# Nanobody design against Aspergillus phosphoribosylglycinamide formyltransferase 1

Target sequence: MDAPIRLTVLISGNGSNLQTVIDQTAAGELSVNIVRVLSNRKDAFGLERARRADIPIHYHNLVRYKKQHPATPEGIQAAREEYDAELARLVLADSPEMVACLGFMHVLSPRFLEPLERAKVKIINLHPALPGAFNGAVCSLSSPCCILPDYVY

Starting nanobody, numbered sequentially along the chain: QVQLQESGGGLVQAGDSLRLSCAASGRTLRILMLGWFRQAPGKEREFVAGIMLLLGMTHYADFVKGRFTISRDNVKNTVYLQMNSLKPEDTAVYYCAASSDFGRLDDPEDYDYWGQGTQVTVSS

Backbone model:
């Protein structure tokens, strides 16, 4: 009997897609275990959806990193890179097989992508890359769909 | 391993509808993608339609133009292709495919398991 796929979900908002996945797993339609939901926004309602489903949650606060750096383009970039490196560590601590970005509005850098690739953890972004089309956008260093700002929003 | 069995093919007239089915059987498989491909004589296999089981998201080849619909039984590992408004150029062997990993729905190299195919012939 195979165990369900260990999935970490990243969100920024309402979490309606997260709720759909929660419902799919409860109905036996998808063999997935959501091991944690992480948000870059403290007020994301998707965190409450996860809590109600007894899924561990975590809020990863970017403001703290920005305060450690000058308010310059270079300082902002360094803060985002440190944020991404710690986010990768937090995600990998749960030993997920896959990561799904479901309404996650933070653009992920190589500081997130590289550790996950080394751990062979696949990242999928389920936002349409362009209006009207979806084609299983798998994010990697060679296909950095999560790095391109136009695709996150 | 996983066995995929297509059914529902046959000879029909242009404008007719046909529903293909693909039943997956086998042990302990975590299927995440299901797809339909086709191959006409003398041509390479081409993508028709795919479904990503996470969120049930679908993708269609441009030539489908709303005529075909991929779906699945939510509990069983069975995928369907409803084909409406069939044209002679839809004549092909239709293959069901499955993967236990995320990938591109339209890339045959991202599918691990393939059925034997079912013939669809559309006469004018």
């Amino acid at each position: 009997m195979d165990a369900p796929i260990r999935l970490t979900v990243l969100i920024s908002g309402n979490g309606s897609n997260l709720q759909t996945v929660i419902d799919q797993t409860a109905a036996g339609e998808l063999s997935v275990n959501i091991v944690r939901v992480l948000s870059n926004r403290k007020d994301a309602f998707g965190l409450e959806r996860a809590r109600r489903a007894d899924i561990p949650i975590h809020y990863h606060n970017l403001v703290r990193y920005k305060k450690q750096h000058p308010a310059t383009p270079e300082g902002i970039q360094a803060a985002r890179e440190e944020y991404d490196a710690e986010l990768a560590r937090l995600v990998l601590a749960d030993s997920p097989e896959m990561v799904a970005c479901l309404g996650f509005m933070h653009v992920l850098s190589p500081r997130f992508l590289e550790p996950l690739e080394r751990a062979k953890v696949k990242i999928i972004n389920l936002h349409p890359a362009l209006p009207g089309a979806f084609n299983g956008a798998v994010c990697s260093l060679s296909s950095p769909c999560c790095i391109l700002p136009d695709y996150v929003y | 391993q996983v066995q995929l069995q297509e059914s529902g093919g046959g000879l029909v007239q242009a404008g007719d509808s046909l529903r293909l089915s693909c039943a997956a059987s086998g042990r302990t498989l975590r299927i995440l993608m299901l797809g339909w491909f086709r191959q006409a004589p003398g041509k390479e296999r081409e993508f028709v339609a795919g479904i990503m089981l996470l969120l049930g998201m679908t993708h269609y080849a441009d030539f489908v133009k709303g005529r075909f619909t991929i779906s699945r039984d939510n509990v069983k590992n069975t995928v369907y292709l409803q084909m409406n408004s069939l044209k002679p150029e839809d004549t092909a062997v239709y293959y069901c495919a499955a993967s236990s990993d995320f990938g591109r729905l339209d890339d045959p190299e991202d599918y691990d398991y393939w059925g034997q195919g079912t013939q669809v012939t559309v006469s004018s």

All structures and binding effects here are computed estimates that would need testing by experiment.

## CDR2 and the neighbouring loops

The first variant combined L32T in CDR1, L54F in CDR2 and D106E in CDR3. Binder L32 had packed against target I5 and M98, L54 against target V21 and L126, and D106 had hydrogen-bonded to target N135. Predicted binding deteriorated. F54 reached further hydrophobic target residues, including L7, M98 and L102, but T32 only grazed I5 and E106 had no stable partner. Weaker CDR1 packing may have outweighed the ring's new contacts, although no mutation was isolated.

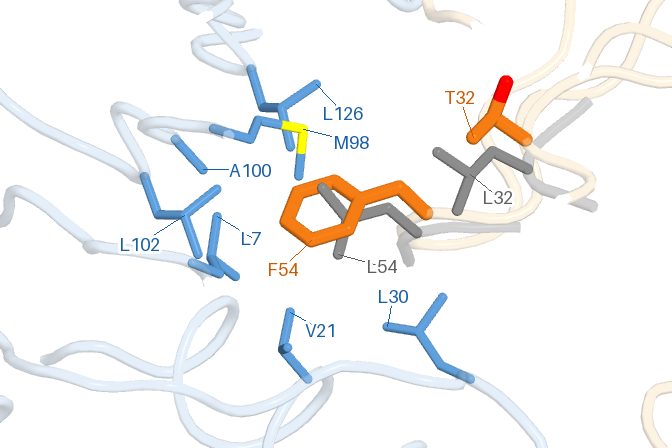
Binder L54F and L32T with target L7, V21, L30, M98, L102 and L126; old side chains are gray, new ones orange and target residues blue. Only one of the repeated predictions is pictured each time, with dashes for its possible hydrogen bonds; the discussion ignores those that don't recur across predictions.

The next variant carried L53V, L54F and L55F. The backbones of binder L53 and L55 had hydrogen-bonded to target Q24, while L54 and L55 together covered target N17, T20, V21 and L126. This variant showed far poorer predicted binding, with no reliable placement on the target. Two adjacent aromatic rings may have crowded the helix bearing V21.

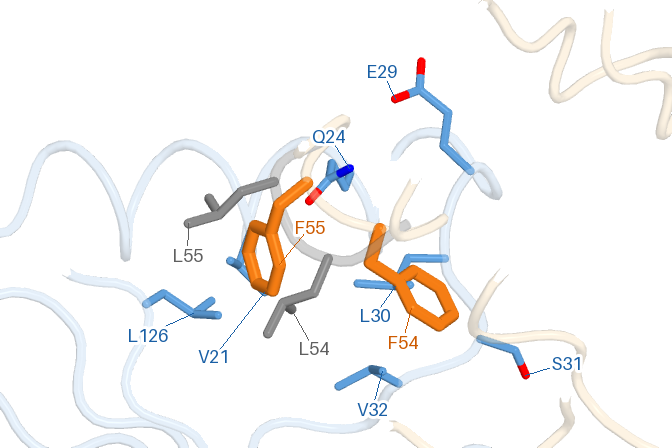
Binder L55F and L54F, overlaid on the earlier pose, with target V21, Q24, L30 and L126.

R30L, L54V and D101K were evaluated together. Besides the packing of L54, these touched two salt bridges, from binder R30 to target E97 and from binder D101 to target K122. The variant was predicted to bind far more weakly than the current lead, and its pose was uncertain. Leucine cannot pair with a glutamate, and K101 would face a like charge, but the valine could also have been responsible.

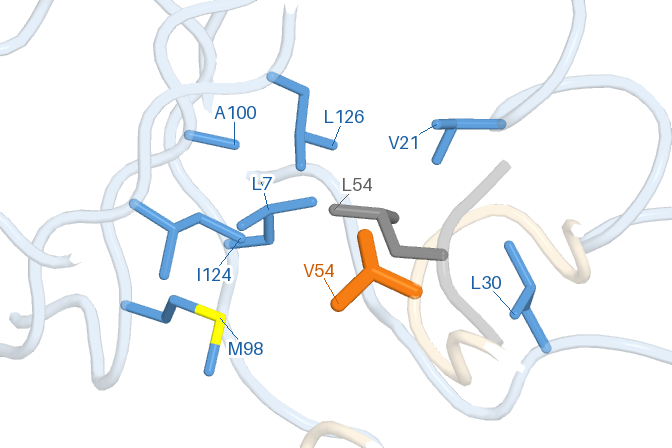
Binder L54V with target L7, V21, L30, M98, I124 and L126.

L54I alone altered the leucine lying against target V21 and L126. Binding probably deteriorated sharply, as no dependable complex emerged. Isoleucine matches leucine in size but branches nearer the backbone, which may have been awkward in this particular sequence.

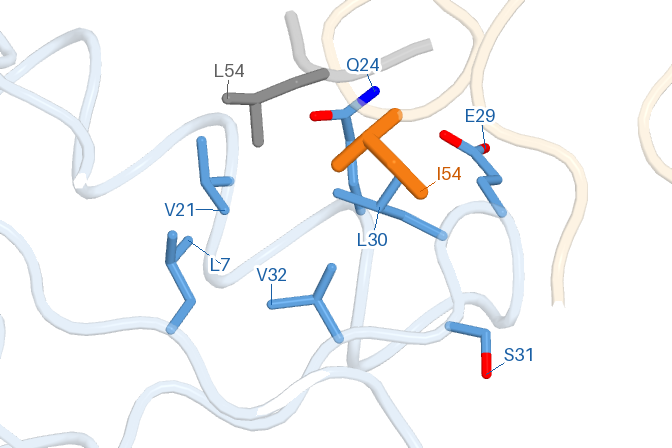
Binder L54I, overlaid on the earlier pose, with target L7, V21, Q24, L30 and V32.

L54V alone shortened the same side chain. The variant showed much poorer predicted binding and no settled pose. Valine may have been too short to span the hydrophobic surface between target V21 and L126. This mutation could by itself account for the result of the earlier triple containing it.

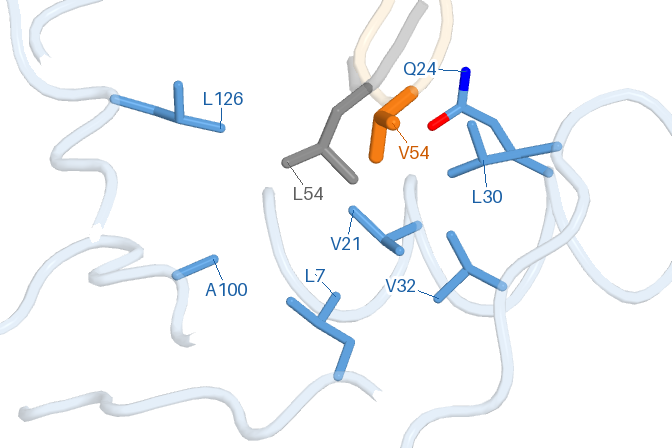
Binder L54V, overlaid on the earlier pose, with target L7, V21, L30, V32 and L126.

## CDR3 beside the target's N135 loop

D106S replaced the binder aspartate that had hydrogen-bonded to target N135. The variant was predicted to bind more strongly and became the current lead. S106 held no steady contact, but binder L29 now packed against target D2, and binder M57 against target P128. Removing a charge that is costly to desolvate may have helped, although the contacts did not establish a cause.

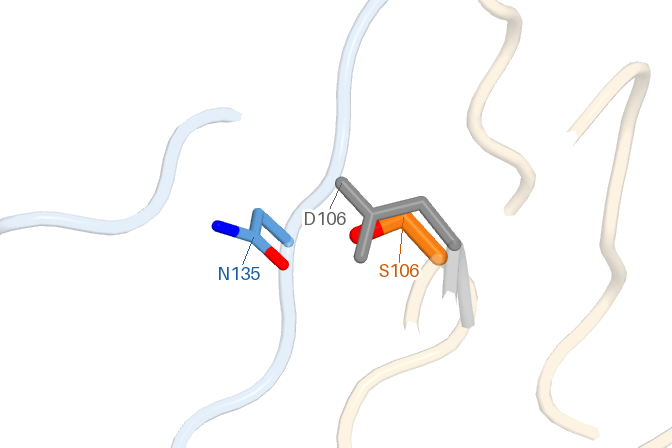
Binder D106S with target N135.

## The hydrophobic face of CDR2 and its flanks

L54I was then made in the lead carrying S106, again replacing the leucine against target V21 and L126. Binding probably persisted about unchanged, and the mutation was not kept. I54 packed against target L30 and L126, exchanging one aliphatic partner for another. The contacts did not explain why isoleucine was now tolerated, but its effect evidently depended on the rest of the sequence.

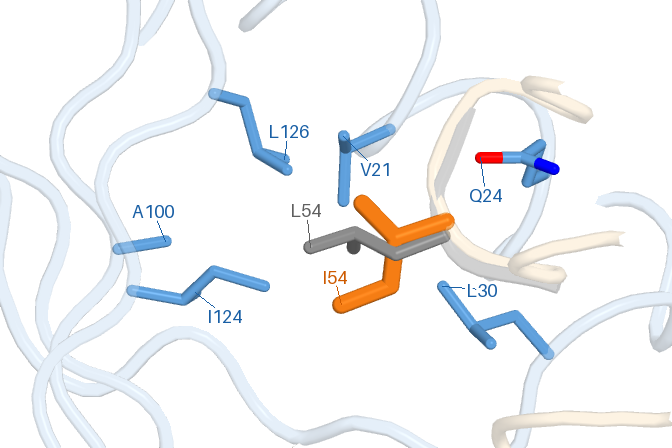
Binder L54I with target V21, Q24, L30, I124 and L126.

L55V shortened the binder leucine that had packed against target N17, T20, V21 and L126 and bonded through its backbone to Q24. The variant showed poorer predicted binding. V55 retained only N17 and L126, and the backbone bonds from binder positions 53 and 55 to Q24 both disappeared. Leucine's reach probably helped seat the loop along the helix.

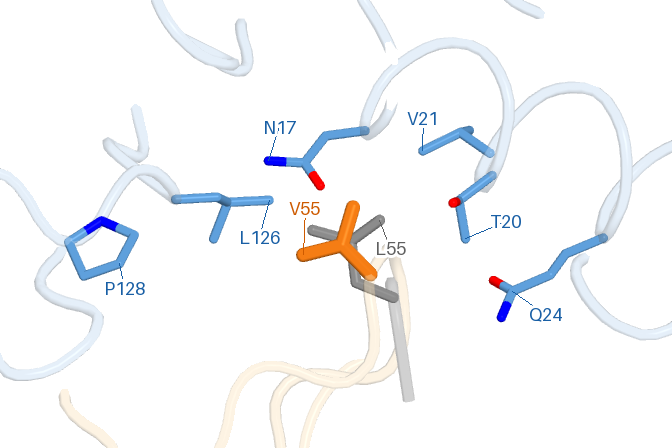
Binder L55V with target N17, T20, V21, Q24, L126 and P128.

M57V changed a binder methionine resting on target P128 and F134. This variant was expected to bind about as strongly as the current lead, which stayed in place. V57 kept F134 but lost P128, suggesting that a smaller hydrophobic side chain sufficed here.

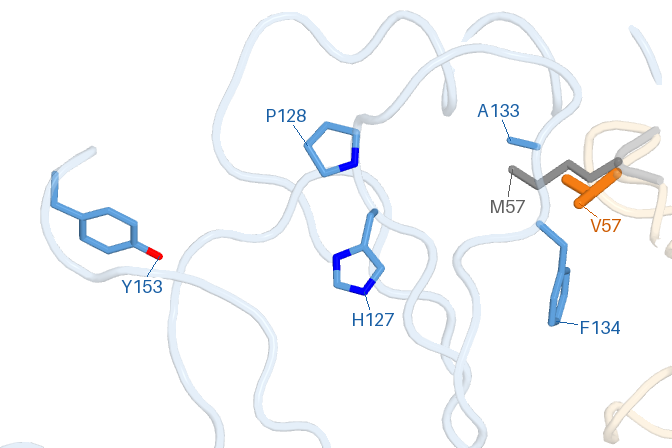
Binder M57V with target H127, P128, A133, F134 and Y153.

L32A, L53P and S106A came together. Binder L32 had packed against target I5 and M98, the L53 backbone had bonded to target Q24, and S106 had no regular partner. Predicted binding deteriorated greatly, and the variant could not be placed with confidence. Alanine at 32 would remove hydrophobic packing, while proline lacks an amide hydrogen and could distort CDR2. Their effects could not be separated.

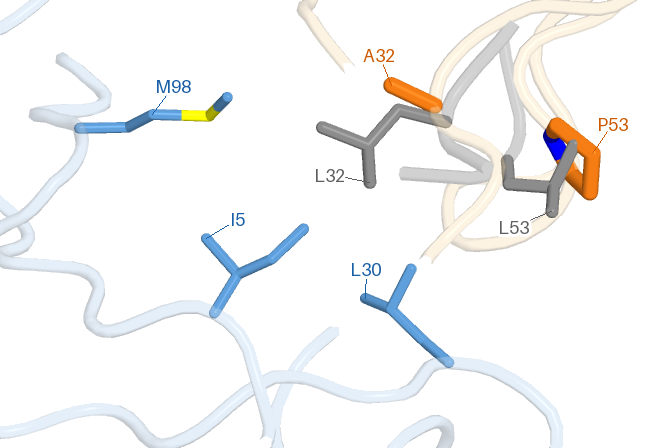
Binder L32A and L53P, overlaid on the earlier pose, with target I5, L30 and M98.

## Polar and nonpolar contacts of CDR3 and CDR2

D101E lengthened the binder aspartate that had packed against target K122 and formed a salt bridge with it. The variant showed essentially unchanged predicted binding and was not adopted. E101 kept the salt bridge without the packing, so the flexible lysine apparently accommodated either acid.

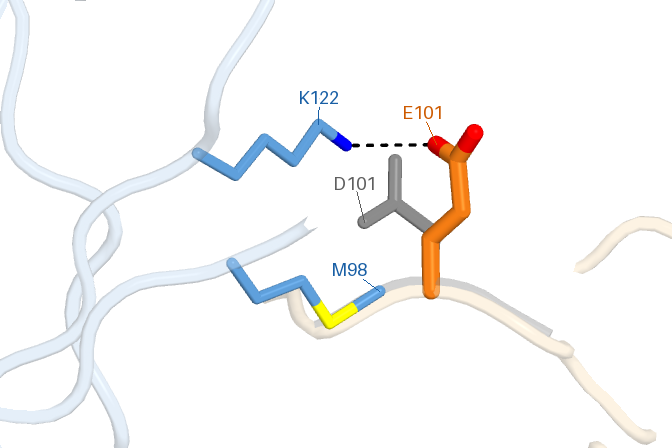
Binder D101E with target M98 and K122.

L54V was next evaluated in the current lead, where L54 still touched target V21 and L126. The variant was predicted to bind far more weakly, again without a credible pose. Since this background had accepted isoleucine, which also branches near the backbone, valine's smaller size was the likelier problem.

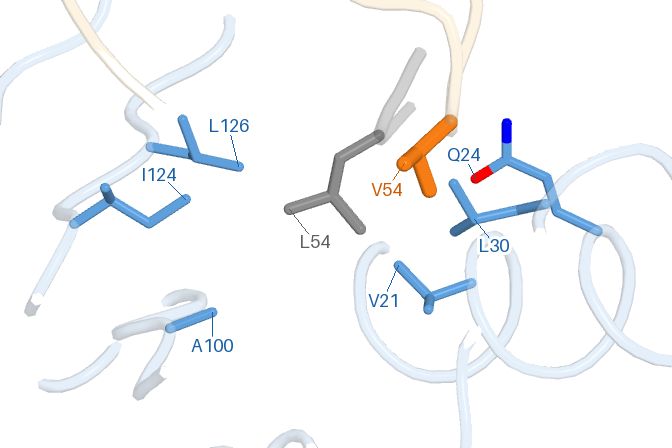
Binder L54V with target V21, Q24, L30, I124 and L126.

Another variant joined L54I, G56S and R104L. Binder L54 had packed against target V21 and L126, whereas G56 only brushed target Q24 and R104 only brushed target G136. Binding probably improved, and all three mutations entered the current lead. I54 packed against L30 and L126, S56 hydrogen-bonded to Q24, and L104 remained marginal at G136. Because L54I alone had been neutral in this background, the serine's new bond was a plausible contributor, though G56S and R104L were not tested separately.

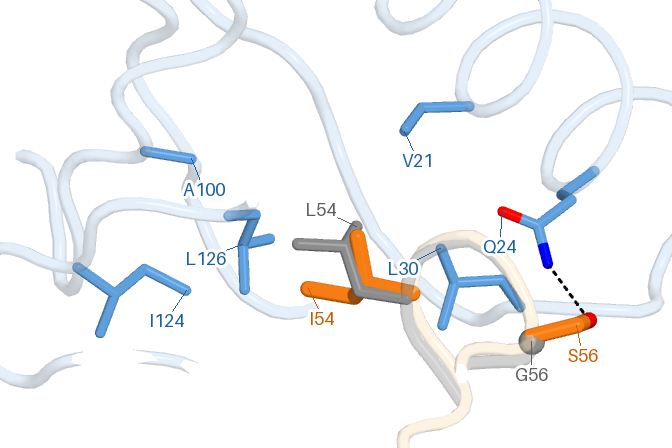
Binder L54I and G56S with target V21, Q24, L30, I124 and L126.

I54L, L55G and S56G then altered three consecutive binder residues. I54 had touched target L30 and L126, L55 had covered target N17, T20 and V21, and S56 had bonded to target Q24. The variant showed far poorer predicted binding. L54 packed against V21, L30 and L126, and G55 kept the backbone bond to Q24, but the packing at 55 and the serine's bond were gone. Since the other two mutations restored earlier residues, L55G was the main suspect, consistent with L55V. Adjacent glycines may also have loosened the loop.

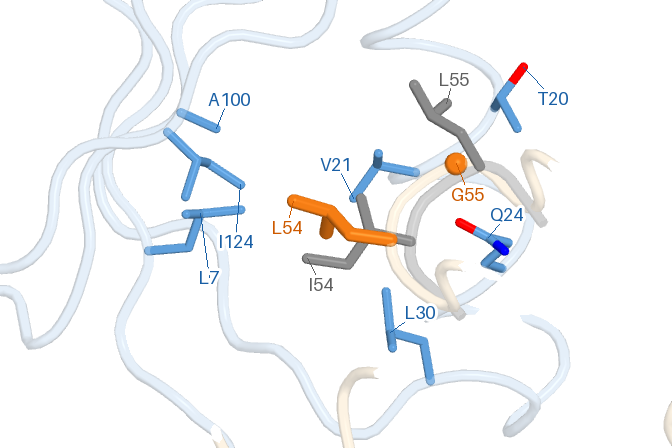
Binder I54L and L55G with target L7, T20, V21, Q24, L30 and I124.

## CDR3 away from the contact surface

D110K reversed the charge of a binder residue with no stable target contact. The variant was predicted to bind more strongly and became the current lead. K110 also had no steady partner. Elsewhere, binder N74 gained a hydrogen bond to the backbone of target G28 and binder L105 packed against target N135, while binder D101 lost its packing against target K122. The effect was presumably indirect, through loop shape or overall charge, and the contacts left it unexplained.

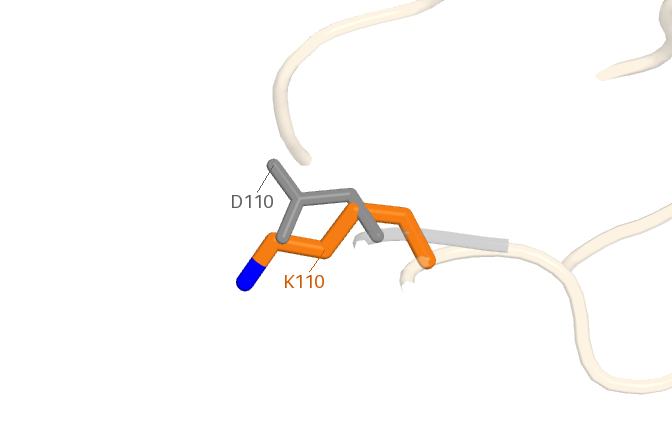
Binder D110K, with no target residue near enough to be drawn.

## What the target wants from a binder

The best design carried L54I, G56S, R104L, D106S and D110K. It was predicted to bind far better than the starting nanobody, with a confidently modelled interface.

Final sequence: QVQLQESGGGLVQAGDSLRLSCAASGRTLRILMLGWFRQAPGKEREFVAGIMLILSMTHYADFVKGRFTISRDNVKNTVYLQMNSLKPEDTAVYYCAASSDFGLLSDPEKYDYWGQGTQVTVSS

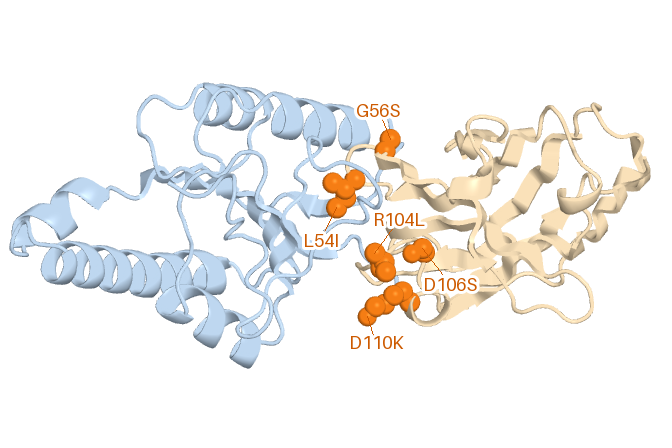
The whole final complex, with the target pale blue, the binder pale orange and side chains that differ from the start as orange spheres.

The predictions favor a hydrophobic CDR2 against target V21, L30 and L126. Binder position 54 suited leucine or, in some backgrounds, isoleucine. Position 55 favored leucine, which reached along the helix to target N17 and T20. Target Q24 anchored this loop through the backbones of binder residues 53 and 55 and the hydroxyl of S56. Binder position 57, against target F134, accepted methionine or valine.

On the target's strands, the favored designs retained hydrophobic binder L32 against I5 and M98, and binder F102 against M98 and I124. Salt bridges joined binder R30 to target E97 and an acid at binder position 101 to target K122. These roles rest mainly on modelled contacts, since F102 was never mutated and R30 and L32 changed only in combinations. Further along CDR3, serine at 106 and lysine at 110 were preferred to aspartate without steadily touching the target.

The clearest mutations to avoid, on these predictions, are valine at binder positions 54 and 55. Combinations containing phenylalanine at 54 or 55, glycine at 55, proline at 53, a smaller residue at 32 or disrupted salt bridges were also disfavored, although their individual costs remained unresolved.